The starting design is a nanobody modelled against a TIGR02444 family protein from a Pseudomonadota bacterium.

Target sequence: MNELPAHPFWGWSLEIYGRPGVEETLLDLQDRLGLDVNLLLFACWTGATGRGRLAGGEWTRLIDGTADWRANVVEPLRAIRRHLKDLGDKPGATALYETIKALELEAEHAAQLAIACMATDIGESDVAAAIQIADASANLEGCIAAAGLSLSDGDRALLISLARGCCGCPQA

Starting nanobody: QVQLQESGGGLVQPGGSLRLSCAASGDILDIWFMGWYRQSPGKQRELVATILFTGSKYHVYSVKGRFTISRENAKNAWYLQMNSLKPEDTGVYYCHAFLDERGNSWGQGTQVTVSS

The binder lies against a largely helical surface. CDR1 sits around target Lys101, CDR2 reaches Gly11, Ala102 and Leu105, and CDR3 meets Tyr17, Glu23, Arg81 and Arg82. Numbering runs sequentially along each chain, without an antibody scheme.

All structures and binding outcomes here are computational estimates, and none has been measured. Each mutant changes the baseline, the best binder so far, and is compared with it.

## Mutant 1

Phe98, in CDR3, packs against target Tyr17 and Glu23. Would you predict a stronger or weaker binder with Phe98Leu?

Result: Predicted stronger, so this becomes the baseline. Leucine keeps the Tyr17 contact, while binder Ser56 and Tyr58 gain hydrogen bonds to target Glu3 and Glu15. The smaller side chain may let the binder settle closer.

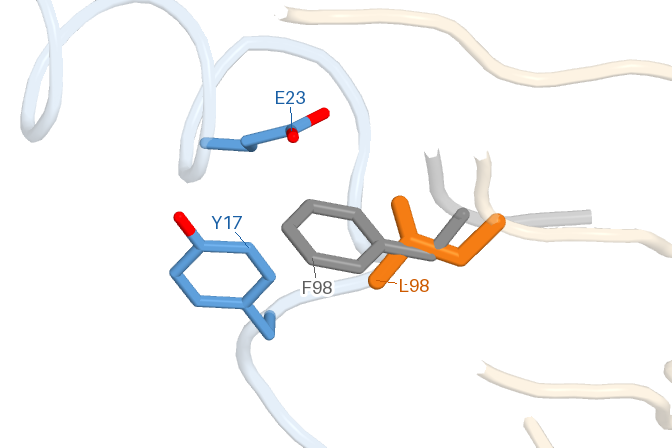
Phe98Leu beside target Tyr17 and Glu23, with the old side chain gray, the new one orange and target residues blue. Dashes in these pictures mark polar contacts in a single prediction; the text follows the consensus of the predictions, so the two can differ.

## Mutant 2

Ile31's backbone hydrogen-bonds to target Lys101, while Arg102 touches target Leu27 and pairs with Asp31. Is Ile31Met with Arg102Gly a predicted gain in affinity?

Result: Yes, predicted affinity improves, and both changes carry forward. Met31 keeps the backbone bond, Gly102 gives up the salt bridge, and binder Asp100 gains one with target Lys101. Glycine may relax CDR3, but neither change is tested alone.

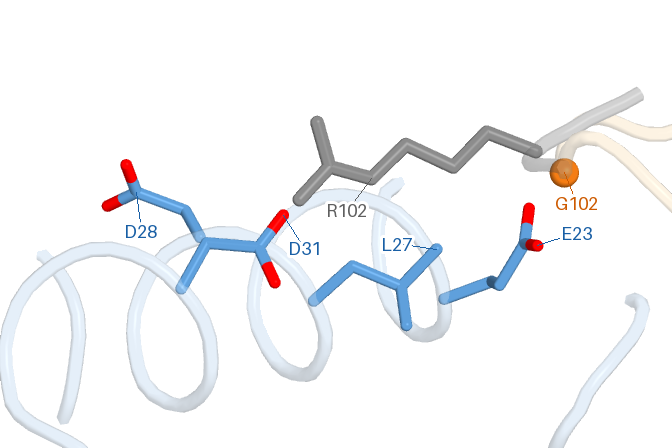
Arg102Gly near target Glu23, Leu27 and Asp31.

## Mutant 3

Asp30, in CDR1, forms a salt bridge with target Lys85. Does Asp30Gln enhance modelled binding?

Result: No, it reduces modelled binding, and the baseline stays. Neutral glutamine only grazes target Lys101, suggesting that this lysine-rich patch prefers a negative charge.

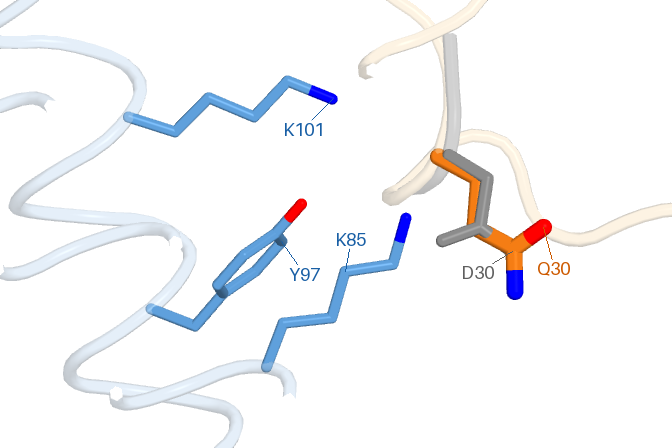
Asp30Gln near target Lys85, Tyr97 and Lys101.

## Mutant 4

Leu29 packs against target Glu98, with a backbone bond to Lys101. Phe53, in CDR2, touches both. Would Leu29Ala with Phe53Val hurt the predicted grip?

Result: No, the predicted grip improves, giving a new baseline. Ala29 adds target Tyr97 to its contacts, Val53 nestles against Lys101, Ala102 and Leu105, and binder Asp30 gains hydrogen bonds to Tyr97 and Lys101. Smaller side chains may fit this helix better, though the credit belongs to the pair.

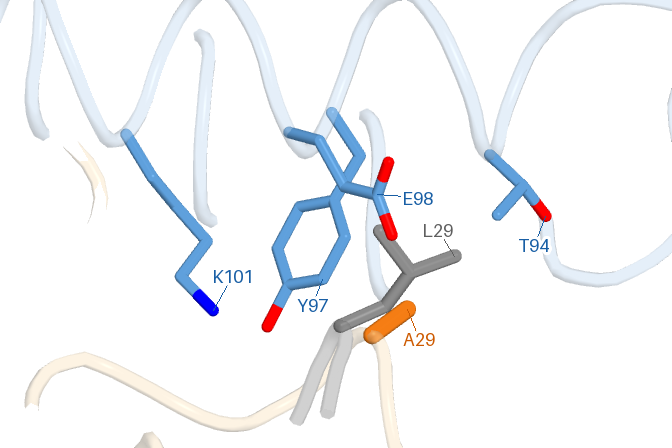
Leu29Ala beside target Tyr97, Glu98 and Lys101.

## Mutant 5

Tyr58, in CDR2, covers target Gly11, Leu14 and Glu15. Asp100, in CDR3, pairs with target Arg81 and hydrogen-bonds to Tyr97. What is the predicted outcome of Tyr58Asn with Asp100Lys?

Result: A large predicted reduction. The binder adopts a different pose, with Asn58 bonding to the backbone of target Leu4 and Lys100 pairing with Glu98. Losing the ring and reversing the charge could each unseat it.

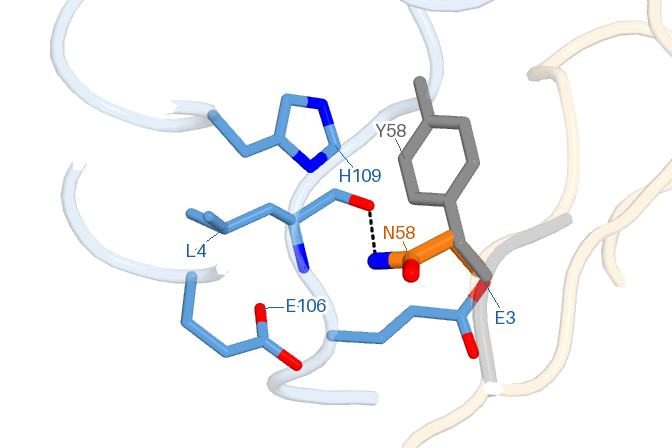
Tyr58Asn near target Glu3, Leu4, Glu106 and His109, with the old binder laid onto the new pose.

## Mutant 6

Val53 rests against target Lys101, Ala102 and Leu105, and Leu98 against Tyr17. Would you expect a stronger or weaker binder from Val53Trp with Leu98Lys?

Result: Far weaker in the prediction, with no reliable placement on the target. Tryptophan may crowd the helix, or lysine may suit the aromatic contact poorly.

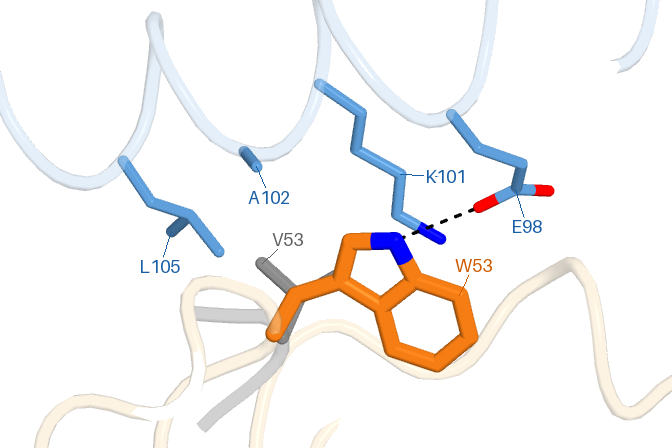
Val53Trp with target Glu98, Lys101, Ala102 and Leu105.

## Mutant 7

Tyr58 both packs against and hydrogen-bonds to target Glu15, while Asn104, in CDR3, has no consistent partner. Is Tyr58Asp with Asn104Ser predicted to raise affinity?

Result: No, predicted affinity falls sharply. Asp58 merely brushes target Gly11, and Ser104 skims Tyr17 and Gly18. Lost ring packing and an acid near Glu15 are plausible causes, though serine may contribute.

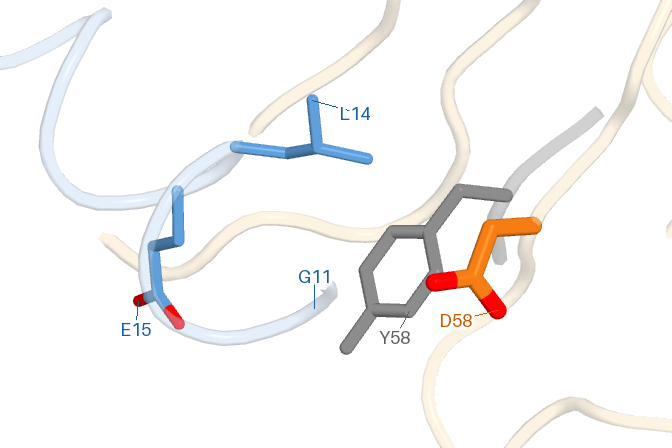
Tyr58Asp near target Gly11, Leu14 and Glu15.

## Mutant 8

Leu52, in CDR2, meets target Trp10, Leu14 and Leu105, while Leu98 touches Tyr17. Does Leu52Trp with Leu98Thr enhance computed binding?

Result: No, computed binding drops greatly, and no dependable pose emerges. Tryptophan may overfill the hydrophobic patch, and threonine may cover Tyr17 less well.

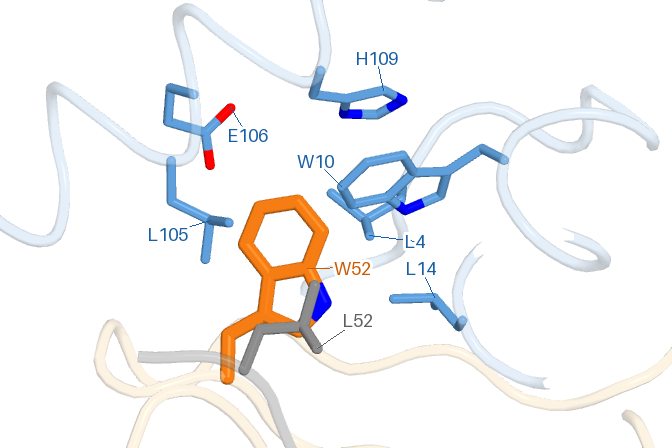
Leu52Trp with target Trp10, Leu14 and Leu105.

## Mutant 9

Asp100 engages target Arg81 and Tyr97. Would Asp100Val hurt the modelled grip?

Result: Yes, modelled binding weakens. Valine makes only glancing contact with target Arg81, Tyr97 and Lys101, and binder Ala29 loses its packing. This polar, positive site probably favors an acid.

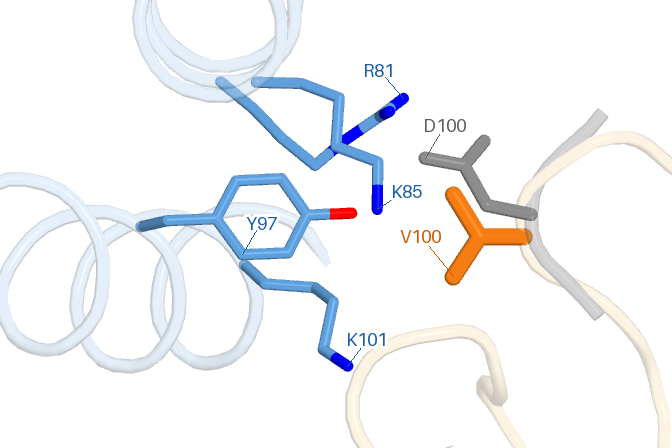
Asp100Val near target Arg81, Tyr97 and Lys101.

## Mutant 10

Asp100 also packs against target Arg81, its salt-bridge partner. What is the predicted outcome of Asp100Trp?

Result: A large predicted reduction. Tryptophan packs against target Arg81, Lys101 and Glu104, but CDR1 loses contacts. Added bulk apparently cannot replace aspartate's polar interactions and may displace the neighboring loop.

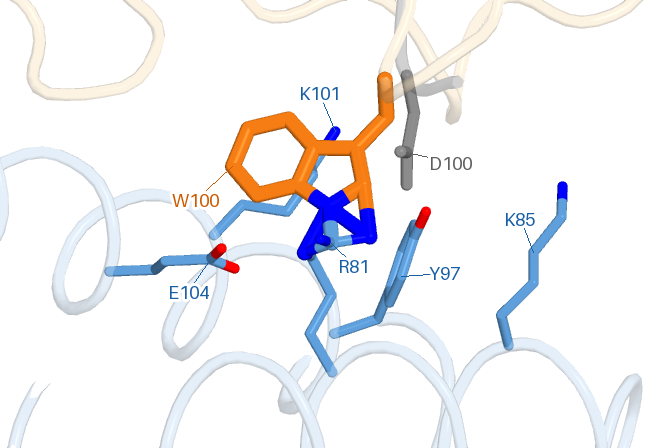
Asp100Trp beside target Arg81, Lys101 and Glu104.

## Mutant 11

Gly103, in CDR3, hydrogen-bonds through its backbone to target Glu23. Would you predict a stronger or weaker binder with Gly103Lys?

Result: Neither; predicted binding is comparable, so the baseline stays. Lysine finds no lasting partner, and binder Asp100 trades target Arg81 for Lys101. That exchange may help offset the lost contacts.

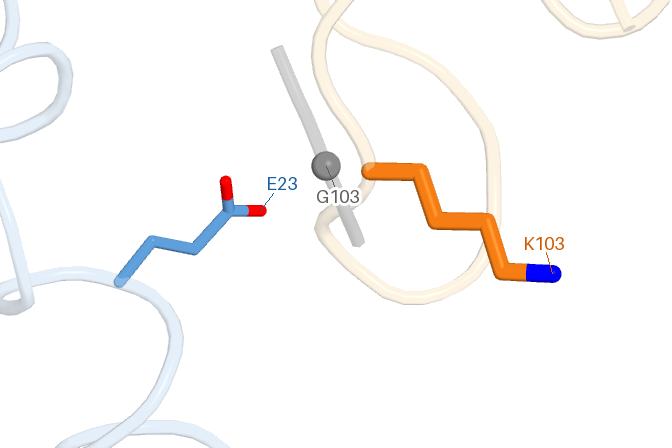
Gly103Lys near target Glu23.

## Mutant 12

Asn104 makes no regular contact with the target. Is Asn104Lys a predicted gain in affinity?

Result: No, predicted affinity is about the same, and the change is not kept. Lysine pairs with target Glu24, but binder Asp100 loses its bridge to Arg81. Gain and loss may cancel.

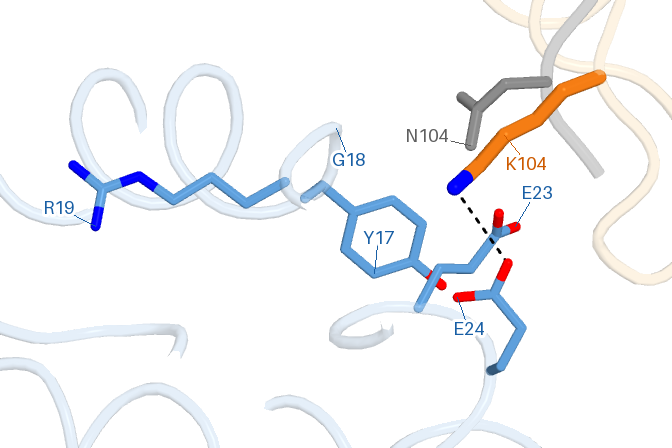
Asn104Lys near target Glu23 and Glu24.

## Mutant 13

Met31 binds target Lys101 through its backbone, and Leu99, in CDR3, lightly touches Glu23. Does Met31Ser with Leu99Met enhance predicted binding?

Result: No, it reduces predicted binding. Ser31 keeps the backbone bond and Met99 has no stable contact, while binder Ala29 loses its packing. The changed residues' own contacts do little to explain this.

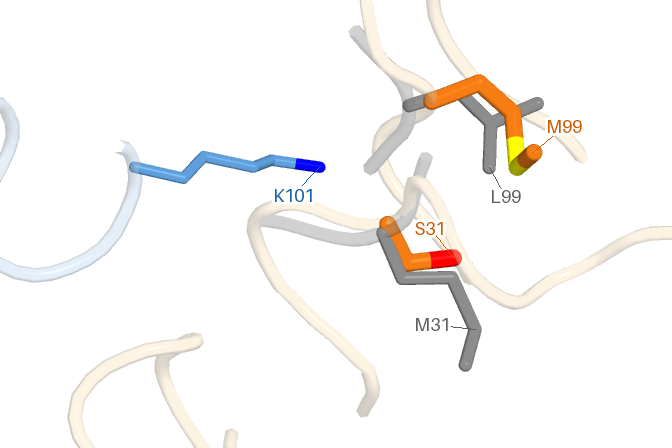
Met31Ser and Leu99Met, shown with target Lys101.

## Mutant 14

Tyr58 spans target Gly11, Leu14 and Glu15. Glu101, in CDR3, pairs with target Arg81 and Arg82, though it lies near the like-charged Asp31. Would Tyr58Asn with Glu101Leu hurt the computed grip?

Result: Yes, computed binding weakens greatly. Asn58 touches only target Leu14, and Leu101 has no steady partner. Any relief of repulsion seems outweighed by the lost packing and salt bridges.

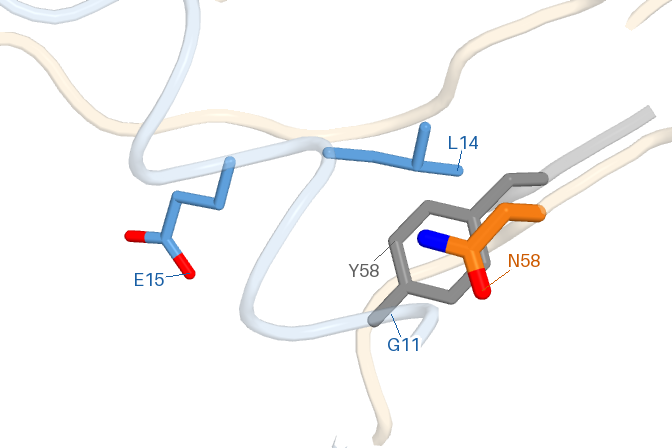
Tyr58Asn beside target Gly11, Leu14 and Glu15.

## Mutant 15

Leu52 and Val53 both pack against target Leu105, with Leu52 also reaching Trp10 and Leu14. What is the predicted outcome of Leu52Ser with Val53Lys?

Result: A large predicted reduction, without a trustworthy pose. Serine probably leaves the hydrophobic patch uncovered, while lysine could be repelled by target Lys101.

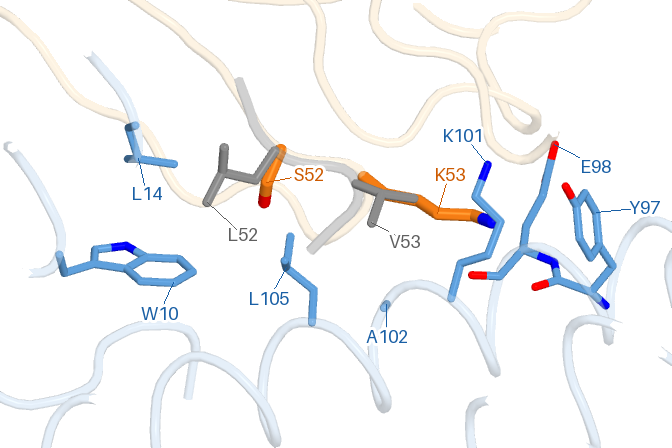
Leu52Ser and Val53Lys, laid onto the earlier design's pose, near target Trp10, Leu14, Lys101 and Leu105.

## Mutant 16

Asp100 pairs with target Arg81, and Glu101 with Arg81 and Arg82. Would you expect a stronger or weaker binder from Asp100Gln with Glu101Phe?

Result: Predicted far weaker, with the binder's position unresolved. Removing both acids likely leaves little to attract the target's arginines.

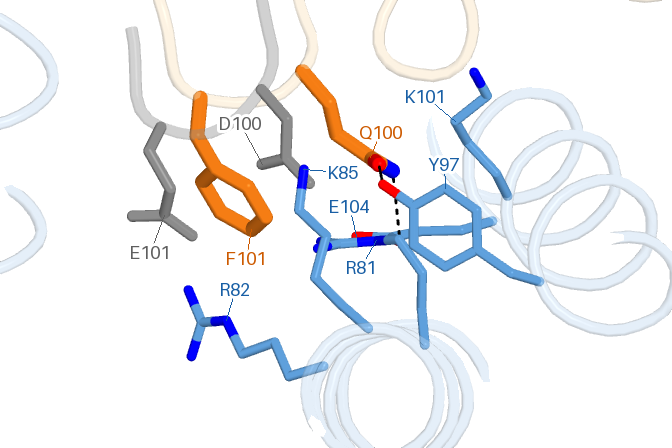
Asp100Gln and Glu101Phe near target Arg81 and Arg82.

## Mutant 17

Thr54, in CDR2, touches target Ala102, Leu105 and Glu106, while Leu98 rests on Tyr17. Is Thr54Trp with Leu98Asn predicted to raise affinity?

Result: No, predicted affinity falls steeply, and no convincing pose is found. Crowding by tryptophan or lost hydrophobic contact at binder position 98 could be responsible.

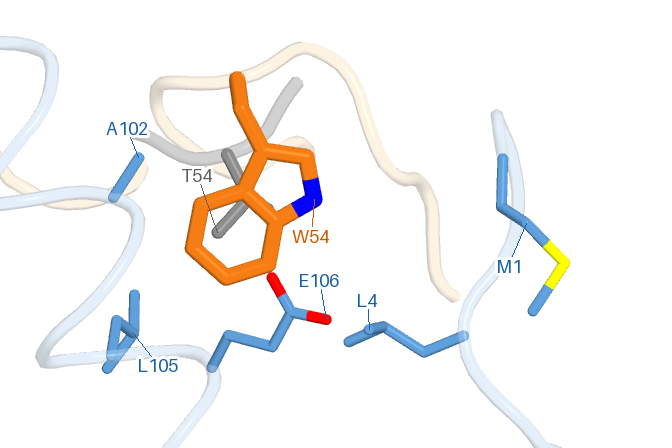
Thr54Trp with target Ala102, Leu105 and Glu106.

## What the target wants

The best design is mutant 4, carrying Leu29Ala, Ile31Met, Phe53Val, Phe98Leu and Arg102Gly. It is predicted to bind far better than the start, with a confidently modelled interface.

Final nanobody: QVQLQESGGGLVQPGGSLRLSCAASGDIADMWFMGWYRQSPGKQRELVATILVTGSKYHVYSVKGRFTISRENAKNAWYLQMNSLKPEDTGVYYCHALLDEGGNSWGQGTQVTVSS

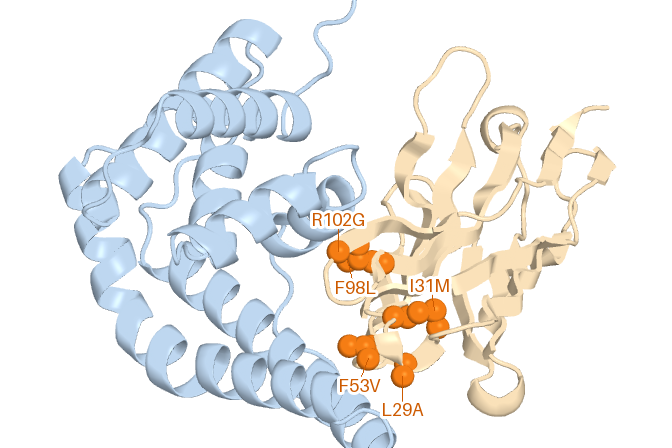
The final complex, with the target pale blue, the binder pale orange and side chains that differ from the start as orange spheres.

The predictions favor acids at binder positions 30, 100 and 101, facing target Lys85, Arg81 and Arg82. Single changes support the first two, while Glu101 is tested only in pairs.

They also favor modestly sized side chains against the helices: binder Ala29 at target Tyr97, Leu52 at Trp10 and Leu14, Val53 and Thr54 around Leu105, and Leu98 at Tyr17. Binder Tyr58 supplies a ring and a hydrogen bond at target Glu15, while the CDR1 backbone and Trp32 hold Lys101. Much of this support comes from paired changes or modelled contacts alone.

On these predictions, avoid removing the acids, placing tryptophan at binder positions 52 to 54 or 100, or putting small polar residues at 52, 58 or 98. Lysine is disfavored in the pairs that place it at 53, 98 or 100, and offers no predicted benefit at 103 or 104.